The target is a bacterial four helix bundle protein.

Target sequence: MANRFESLKVYKKAHQFVIKIYKITKTFPQHETYGLISQIRRASVSIVANIIEGNARNHKKEFIQFLYLSNGSLEEVKYYLILSTDLGYISKSTYDNLQMDAEEISKMLNSLIKYWKLKS

Starting nanobody, numbered sequentially along its chain: QVQLVESGGGMVQPGGSLRLSCAASGFTFEVLYSSWVRRAPGKGPEWVSVIEDDGGSTSYADSVEGRFTISRDNAKNTLYLQMNSLKPEDTALYYCARLDISDDDLSEYWGQGTQVTVSS

Structure prediction before any mutation:
Amino acid sequence: MANRFESLKVYKKAHQFVIKIYKITKTFPQHETYGLISQIRRASVSIVANIIEGNARNHKKEFIQFLYLSNGSLEEVKYYLILSTDLGYISKSTYDNLQMDAEEISKMLNSLIKYWKLKS
Amino acid sequence: QVQLVESGGGMVQPGGSLRLSCAASGFTFEVLYSSWVRRAPGKGPEWVSVIEDDGGSTSYADSVEGRFTISRDNAKNTLYLQMNSLKPEDTALYYCARLDISDDDLSEYWGQGTQVTVSS
């Protein structure tokens, strides 16, 4: 039986994004293992973790708070992608693919926040 | 080696439609993203749309959202871009691009582009 949060579109999209971050960061230099690799992976997982925790609370004000935290983690990942590009670890093309993916997640989070704010 | 060949470009009046195709050939690795990228006269590349390998999740640039639809046919190994309600600012050379991953290596593949011209 599937967990409740698995039916959320934003969960599915964010989960796949985390998988791509893990795959892509395997190509980063080994000296970044406990630096940028660790930091971007932690931040990307936090996007999903906050969605899951907010959804489990079953209270709209708490859910909205966790969706804001998820969006904050997403913004952190966007910075790490910029940094990774500037350091030459990923190409501009790879960055642009990931950025489009990240922006879609941001749109989904913002739509959910708006939806729950209007639901009284 | 992977080769991407675009087709379907041409001249069209404003408000018209075109469907671009991108046929892929060669040995297939794990695909992370398939995308359409355009380059308008005197401008740099713009990522127009991205489709993920993992269930067809899509993302669009704001300038084309609601007008363009990316899709793929895995049996034919072909990527599509349905372009509706075309505007003169959509005039550009449209490239098919793909980001693949094999173990710890990222590979970027690009087609040679197909010209789209929207003029009255």
């Amino acid at each position: 039986m599937a967990n409740r949060f698995e039916s959320l579109k934003v969960y599915k999209k964010a989960h796949q994004f985390v998988i791509k971050i893990y795959k892509i960061t395997k190509t980063f230099p080994q000296h970044e293992t406990y630096g940028l690799i660790s930091q971007i992976r932690r931040a990307s997982v936090s996007i999903v973790a906050n969605i899951i925790e907010g959804n489990a609370r079953n209270h709209k004000k708490e859910f909205i708070q966790f969706l804001y935290l998820s969006n904050g983690s997403l913004e952190e990942v966007k910075y790490y992608l910029i940094l990774s590009t500037d350091l030459g670890y990923i190409s501009k093309s790879t960055y642009d693919n990931l950025q489009m993916d990240a922006e879609e997640i941001s749109k989904m989070l913002n739509s959910l926040i708006k939806y729950w704010k209007l639901k009284s | 080696q992977v080769q991407l060949v675009e087709s379907g470009g041409g001249m069209v009046q404003p408000g018209g439609s075109l469907r671009l195709s991108c046929a892929a050939s060669g040995f297939t690795f794990e695909v992370l993203y398939s995308s359409w990228v355009r380059r308008a006269p005197g401008k740099g590349p713009e990522w127009v749309s991205v489709i993920e390998d993992d269930g067809g999740s899509t993302s669009y640039a704001d300038s084309v959202e609601g007008r363009f639809t990316i899709s793929r046919d895995n049996a034919k190994n072909t990527l599509y871009l349905q372009m509706n309600s075309l505007k003169p600012e959509d005039t550009a050379l449209y490239y098919c691009a793909r980001l693949d991953i094999s173990d710890d290596d990222l590979s970027e593949y690009w087609g040679q582009g197909t010209q789209v011209t929207v003029s009255s």

The structures and binding outcomes described here all come from computer prediction, and none has been measured.

Q: What does D105T, in the binder's CDR3, do to the starting design?

A: It is predicted to weaken binding greatly. Asp105 only grazes target Thr27, yet with threonine there the binder cannot be placed reliably on the target. So faint a contact does not explain so large a loss. The starting design stays.

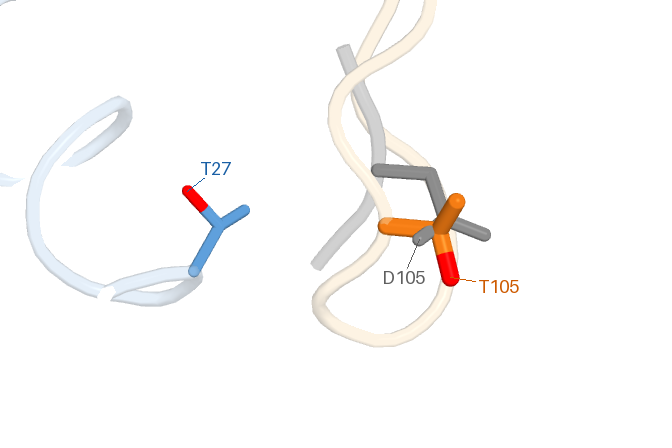
D105T beside target Thr27, with the old side chain in gray, the new one in orange and the target in blue. Throughout, dashed lines are the polar contacts of just the one model drawn; only those that persist from model to model count as bonds in the text.

Q: How does S107Y, also in CDR3, compare with the start?

A: This swap is predicted to strengthen binding, and it is carried forward in the best design so far. Neither the small serine nor the aromatic tyrosine makes lasting contact with the target, so the contacts leave the gain unexplained.

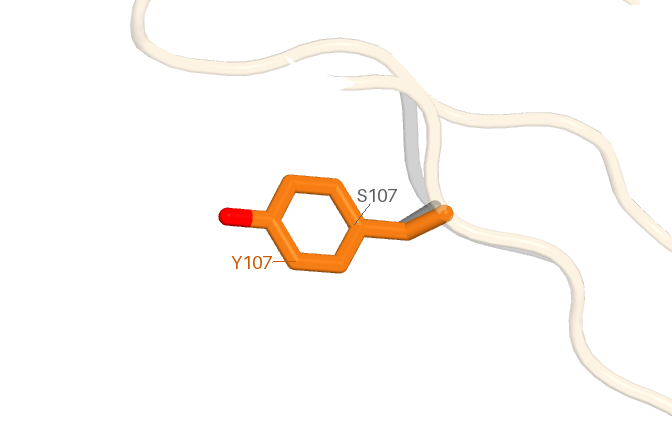
S107Y, with no target residue near enough to be drawn.

Q: With Tyr107 in the binder, what comes of S35T in CDR1?

A: Binding is predicted to weaken, and the swap is dropped. Threonine hydrogen bonds to target Asn97, which Ser35 only brushes. Elsewhere, however, binder Trp47 stops packing against Asn97, and binder Ser59 and the Tyr60 backbone lose their hydrogen bonds to target Lys13 and Lys107, respectively. The added methyl group may nudge the binder out of its best fit.

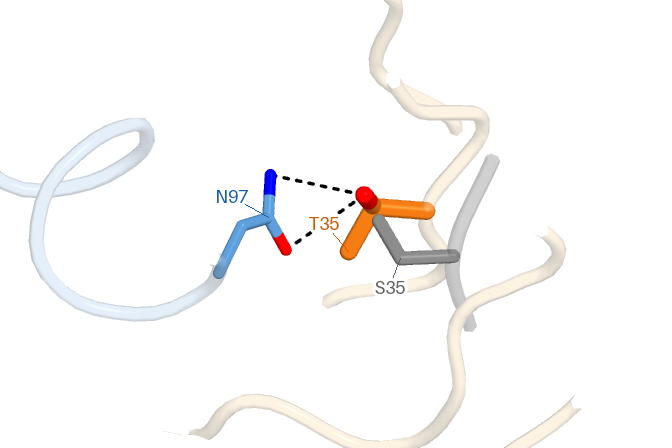
S35T next to target Asn97.

Q: What happens with E52Y in CDR2?

A: It is predicted to weaken binding sharply, so Glu52 stays. The glutamate forms a salt bridge with target Lys13 and rests against Lys20, although it also lies near the target's negative Asp101. The tyrosine variant yields no dependable complex. A negative charge beside these lysines is probably worth more than the repulsion it incurs.

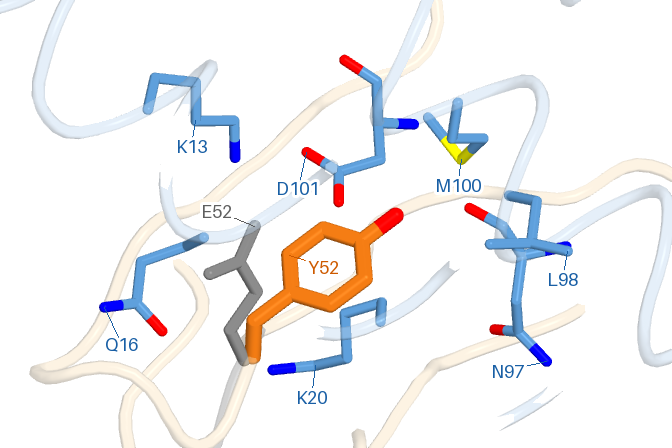
E52Y overlaid on the earlier pose, among target residues including Lys13, Lys20 and Asp101.

Q: And E30I, in CDR1?

A: A large weakening of binding is predicted, and the swap is set aside. Glu30 pairs with target Lys23 in a salt bridge, and with isoleucine the binder's position becomes uncertain. A hydrocarbon side chain offers nothing to the lysine's charge, which is a likely reason for the loss.

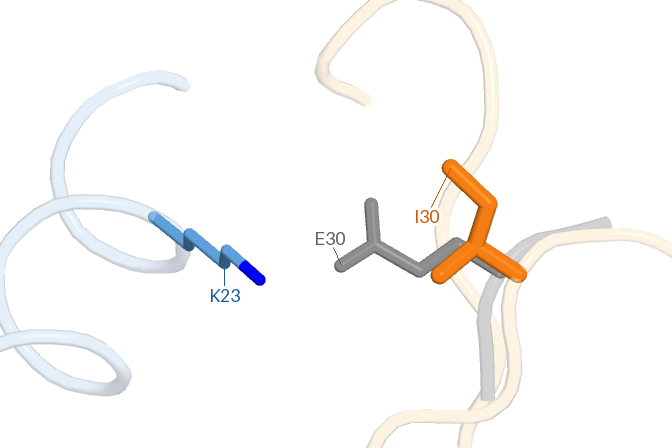
E30I overlaid on the earlier pose, with target Lys23.

Q: How does the design fare with S57M and T58R in CDR2 plus L106R in CDR3?

A: Together they are predicted to weaken binding greatly, and none is kept. Beforehand, Ser57 hydrogen bonds to target Lys13, Thr58 lightly meets target Lys13 and Glu104, and Leu106 lies against target Ile24 and Thr27. Afterward, no trustworthy arrangement emerges. Putting a charge against nonpolar Ile24 could be costly, as could losing the serine hydroxyl, but this round cannot separate them.

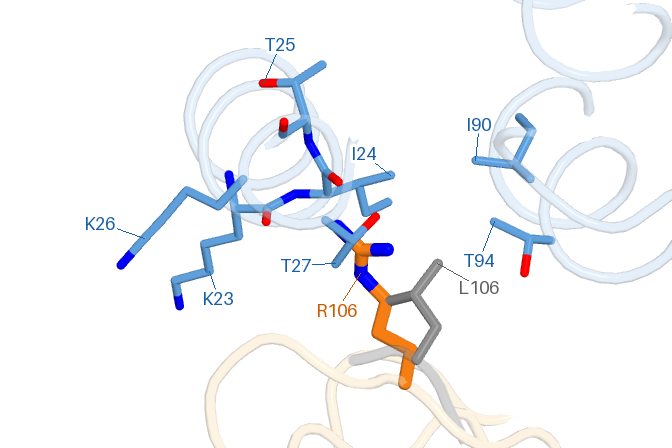
L106R overlaid on the earlier pose, near target residues including Ile24 and Thr27.

Q: What is the effect of D100A, D104R and D105T, all in CDR3?

A: The set is predicted to strengthen binding, and it joins S107Y in the best design so far. Asp104 leans on target Lys26, whereas Arg104 hydrogen bonds to that residue's backbone. Binder position 100 has no persistent contact either way, and position 105 still just grazes target Thr27. Binder Ser35 also gains a hydrogen bond to target Asn97.

The new bonds may help, as may thinning out a very acidic loop, but no single swap can take the credit. D105T, predicted to be so damaging alone, is tolerated in this company.

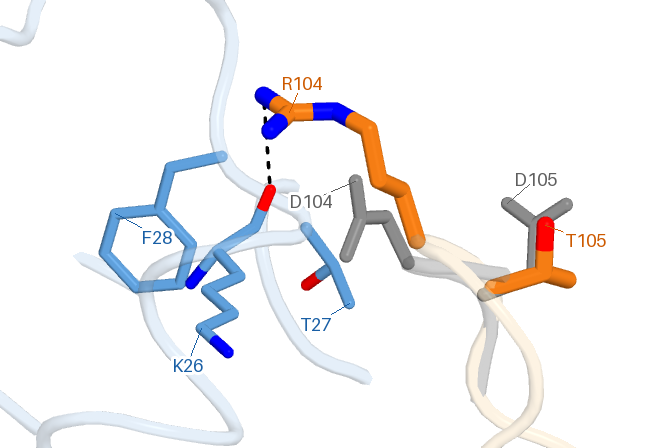
D104R and D105T beside target Lys26, Thr27 and Phe28.

Q: Building on that design, what does Y33F in CDR1 do?

A: It is predicted to weaken binding severely, and Tyr33 is retained. The tyrosine sits among target Lys20, Asn97, Leu98 and Asp101 and hydrogen bonds to Asp101. Phenylalanine keeps the ring and lacks only the hydroxyl, yet the binder no longer docks convincingly. This suggests that the bond to Asp101 is an important anchor.

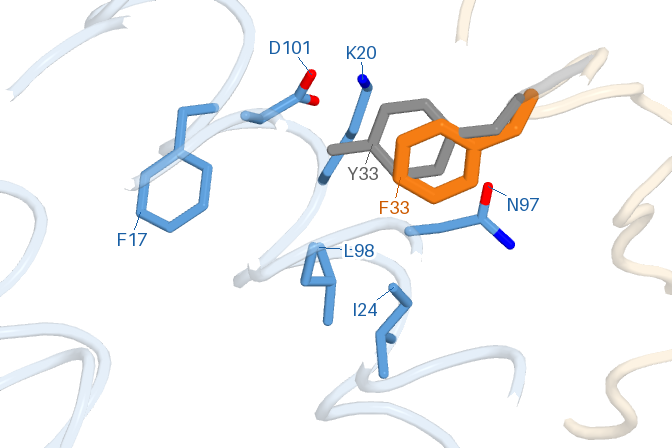
Y33F among target residues including Lys20, Asn97, Leu98 and Asp101.

Q: What about E52W and T58N in CDR2, together with R104Q in CDR3?

A: Predicted binding weakens greatly, and the swaps are discarded. Trp52 packs against target Lys20, Asn97 and Leu98, but gives up the glutamate's salt bridges to Lys13 and Lys20. Asn58 loses the backbone hydrogen bond that Thr58 makes to target Lys13, and Gln104 merely skims target Lys26 and Thr27.

Binder Tyr33 gains hydrogen bonds to target Thr94 and Asn97, while binder Glu30 and Leu32 lose packing along target Lys20, Lys23 and Ile24. The interface appears to shift, with the new contacts failing to repay the old.

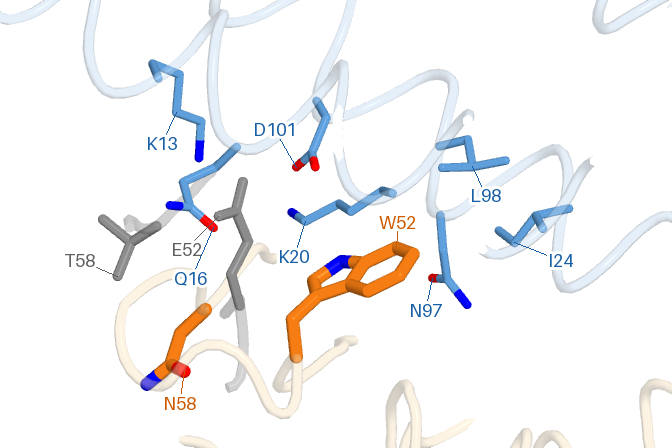
E52W and T58N with target residues including Lys13, Lys20, Asn97 and Leu98.

Q: How does S35T in CDR1 behave now that CDR3 has changed?

A: Again it is predicted to weaken binding, so serine stays. Ser35 by now hydrogen bonds to target Asn97, and Thr35 does the same. That unchanged contact does not account for the loss, though both rounds would fit a site with little room for a branched side chain.

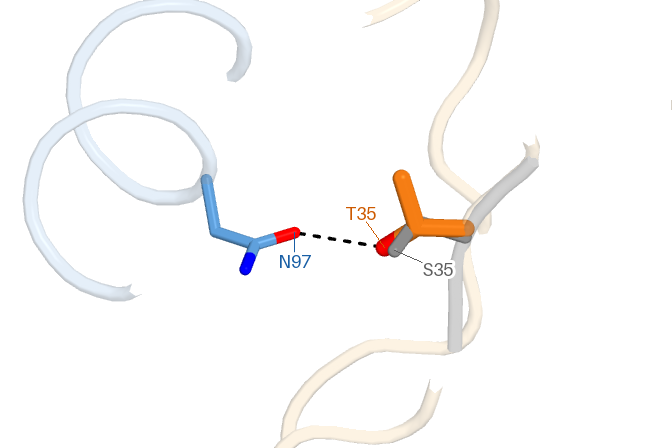
S35T and its target neighbor Asn97.

Q: What does the CDR3 swap L106F bring?

A: It is predicted to weaken binding by a wide margin and is not adopted. Leu106 nestles against target Ile24 and Thr27, while the phenylalanine variant has no well-defined placement. Both side chains are hydrophobic, so size and shape probably matter here, with a rigid ring fitting less well than leucine.

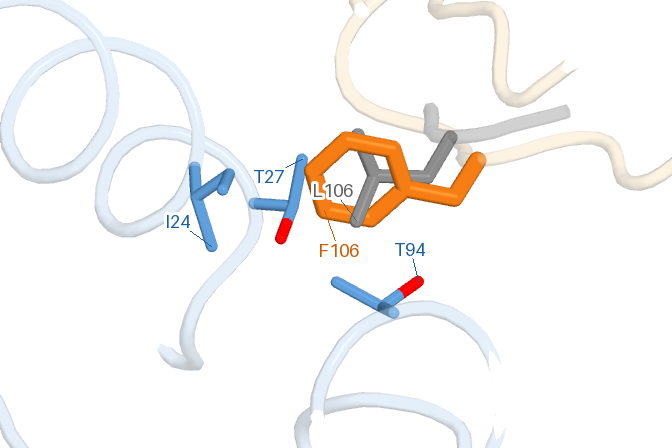
L106F near target Ile24, Thr27 and Thr94.

Q: What follows from L32A in CDR1 with S57Y and S59I in CDR2?

A: Binding is predicted to weaken steeply, leaving the best design so far unchanged. Leu32 packs against target Lys20 and Ile24. Ser57 and Ser59 hydrogen bond to target Lys13, and Ser59 also rests on target Met100 and Glu104. The variant's contacts cannot be read reliably. Trimming the leucine may leave a gap, and the larger CDR2 residues may crowd Lys13, but neither effect is isolated.

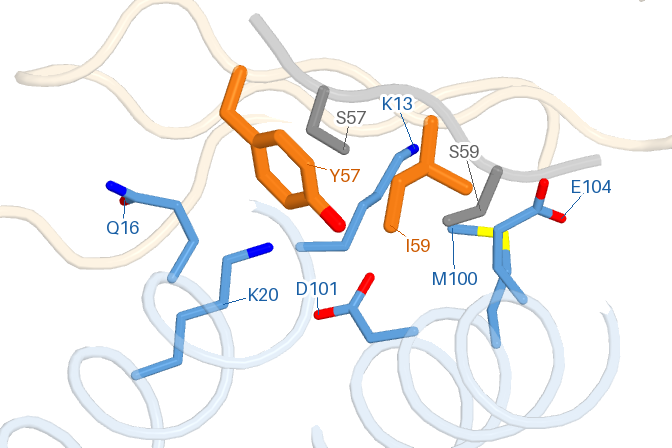
S57Y and S59I with target residues including Lys13, Met100 and Glu104.

Q: How does the binder respond to L99T in CDR3?

A: The swap is predicted to weaken binding greatly, and Leu99 remains. Leucine lies against target Thr94, and with threonine the model cannot settle on a complex. The shorter, more polar side chain may be unable to fill the same space.

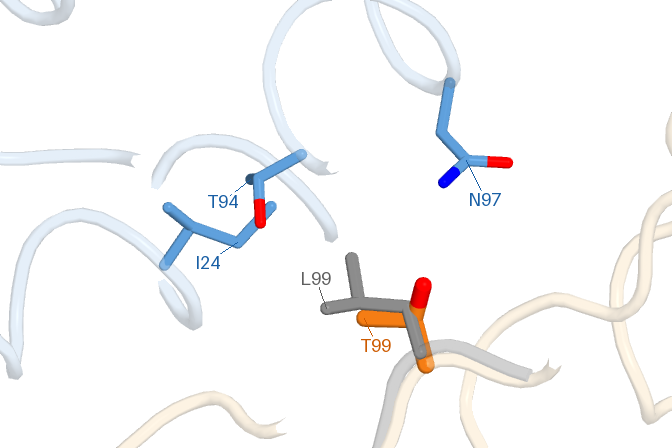
L99T overlaid on the earlier pose, with target Ile24, Thr94 and Asn97.

Q: What if each CDR takes a swap, with Y33F, E52Y and R104D?

A: The combination is predicted to weaken binding sharply and is dropped. It removes the groups that bond to target Asp101, to Lys13 and Lys20, and to the Lys26 backbone, and no credible binding mode remains. Y33F and E52Y each bring a large predicted loss alone, so this round says little about R104D.

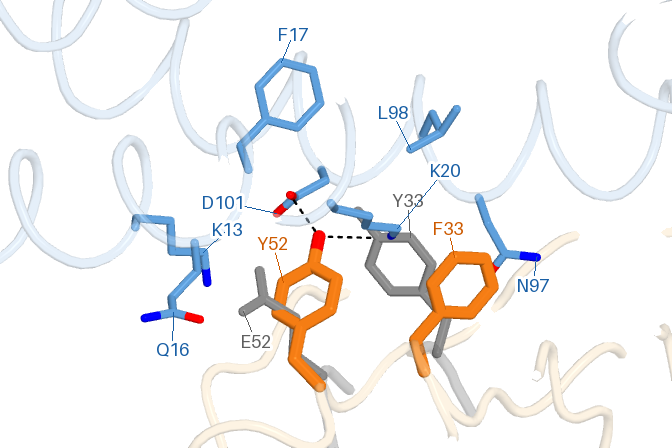
Y33F and E52Y among target residues including Lys13, Lys20 and Asp101.

Q: Where do E52K and S59I in CDR2, with L106E in CDR3, lead?

A: They are predicted to weaken binding heavily, and none is carried on. The variant's placement is uncertain, so any reason is inferred from the old contacts. Lys52 would face target Lys13 and Lys20 with a like charge, Ile59 lacks serine's hydroxyl for bonding to Lys13, and Glu106 would bring a charge to where leucine meets target Ile24.

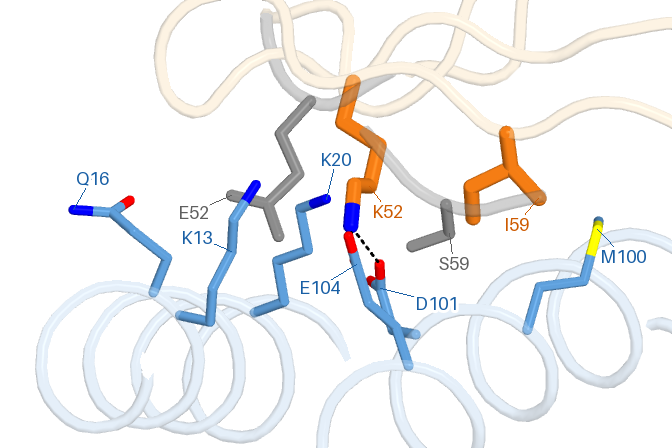
E52K and S59I near target residues including Lys13, Lys20, Met100 and Asp101.

Q: What results from Y33N in CDR1 alongside R104Y and T105Y in CDR3?

A: Predicted binding is far weaker, and the swaps are left behind. No reliable complex shows what replaces the Tyr33 contacts, the Arg104 bond to target Lys26 or the light touch of Thr105 on target Thr27. Asparagine is polar, but probably too short to fill the ring's space and reach target Asp101. The new tyrosines may also contribute.

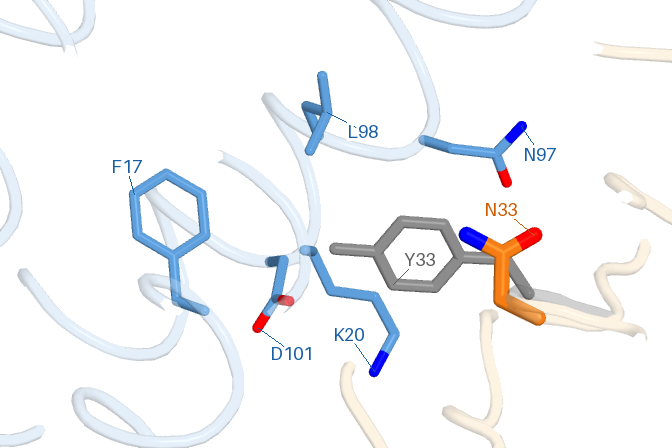
Y33N overlaid on the earlier pose, with target Phe17, Lys20, Asn97, Leu98 and Asp101.

Q: How do T58L in CDR2 and L99I and I101L in CDR3 work out?

A: These swaps are predicted to weaken binding greatly and are not kept. Leu58 preserves the backbone hydrogen bond to target Lys13, and Leu101 still packs against target Lys23. Ile99, however, only brushes target Ser93, Thr94 and Asn97, where Leu99 sits against Thr94. Binder Trp47 also loses its hold on Asn97, and binder Ser59 its packing on target Glu104. As with L99T, leucine's shape may matter, though the other swaps could share the blame.

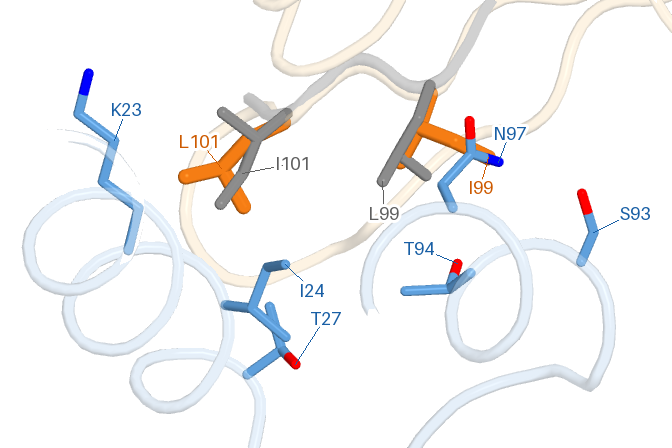
L99I and I101L with target residues including Lys23, Ser93, Thr94 and Asn97.

Q: What comes of S35I in CDR1 with E52R and S59V in CDR2?

A: Binding is predicted to weaken severely, and the best design so far stands. Isoleucine and valine lack the hydroxyls with which the serines can bond to target Asn97 and Lys13, and arginine reverses the charge facing target Lys13 and Lys20. Any of these might explain why the variant finds no clear position.

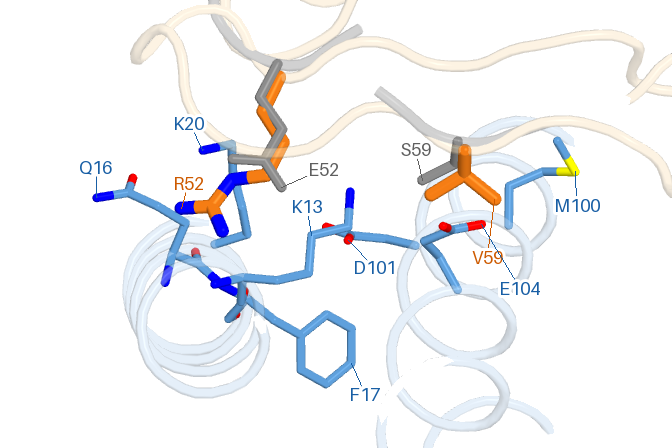
E52R and S59V overlaid on the earlier pose, near target residues including Lys13, Lys20 and Met100.

Q: What does Y33D in CDR1 do by itself?

A: It is predicted to weaken binding greatly, so Tyr33 stays. The bound arrangement becomes uncertain. Aspartate removes the ring that packs among target Lys20, Asn97 and Leu98, and would offer target Asp101 a like charge in place of a hydrogen bond donor. Taken with Y33F and Y33N, this suggests that the site favors a hydroxyl held at the end of a ring.

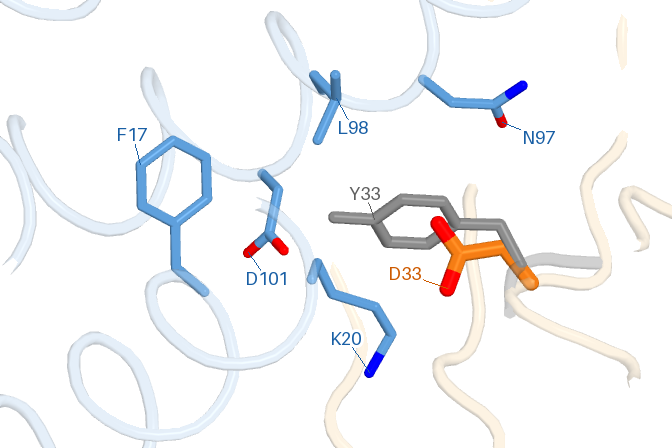
Y33D overlaid on the earlier pose, with target Phe17, Lys20, Asn97, Leu98 and Asp101.

Q: Which design ranks highest overall?

A: The one carrying D100A, D104R, D105T and S107Y. It is predicted to bind far more strongly than the start, although confidence in its modelled interface is only moderate.

Its sequence: QVQLVESGGGMVQPGGSLRLSCAASGFTFEVLYSSWVRRAPGKGPEWVSVIEDDGGSTSYADSVEGRFTISRDNAKNTLYLQMNSLKPEDTALYYCARLAISDRTLYEYWGQGTQVTVSS

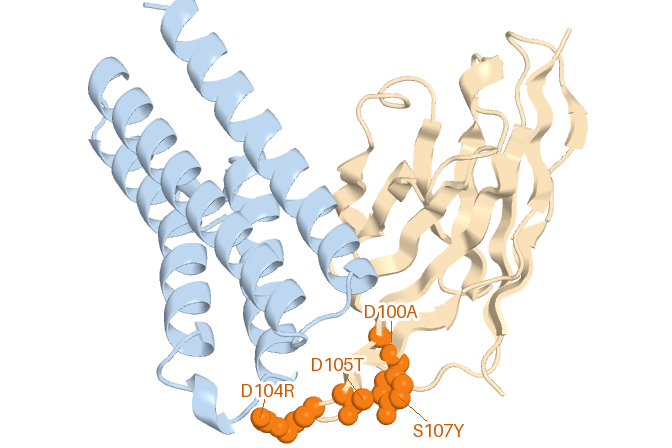
The whole final complex, with the target in pale blue, the binder in pale orange and the side chains that differ from the start as orange spheres.

Q: What does this target want from a binder?

A: The predictions favor acidic side chains opposite its lysines, with binder Glu30 at target Lys23 and binder Glu52 at target Lys13 and Lys20. They favor binder Tyr33, hydroxyl included, at target Asp101, and leucines at binder positions 99 and 106, set against target Thr94 and against Ile24 and Thr27, respectively. Serine suits binder position 35, beside target Asn97. It also appears to suit positions 57 and 59, beside target Lys13, though those are changed only in groups.

Other modelled contacts go untested. In the binder's framework, Trp47 lies along the target helix from Ser93 to Met100, and Asp62 and Glu65 pair with target Lys107. In CDR3, Glu108 hydrogen bonds to target Ser91 and Thr94.

The predicted gains come from CDR3 positions at or beyond the edge of the interface: Tyr107, and Ala100, Arg104 and Thr105 as a set. The predictions argue against removing or reversing the charges of binder Glu30 and Glu52, replacing Tyr33, enlarging the contacting serines, or exchanging the packing leucines, even for other hydrophobic residues.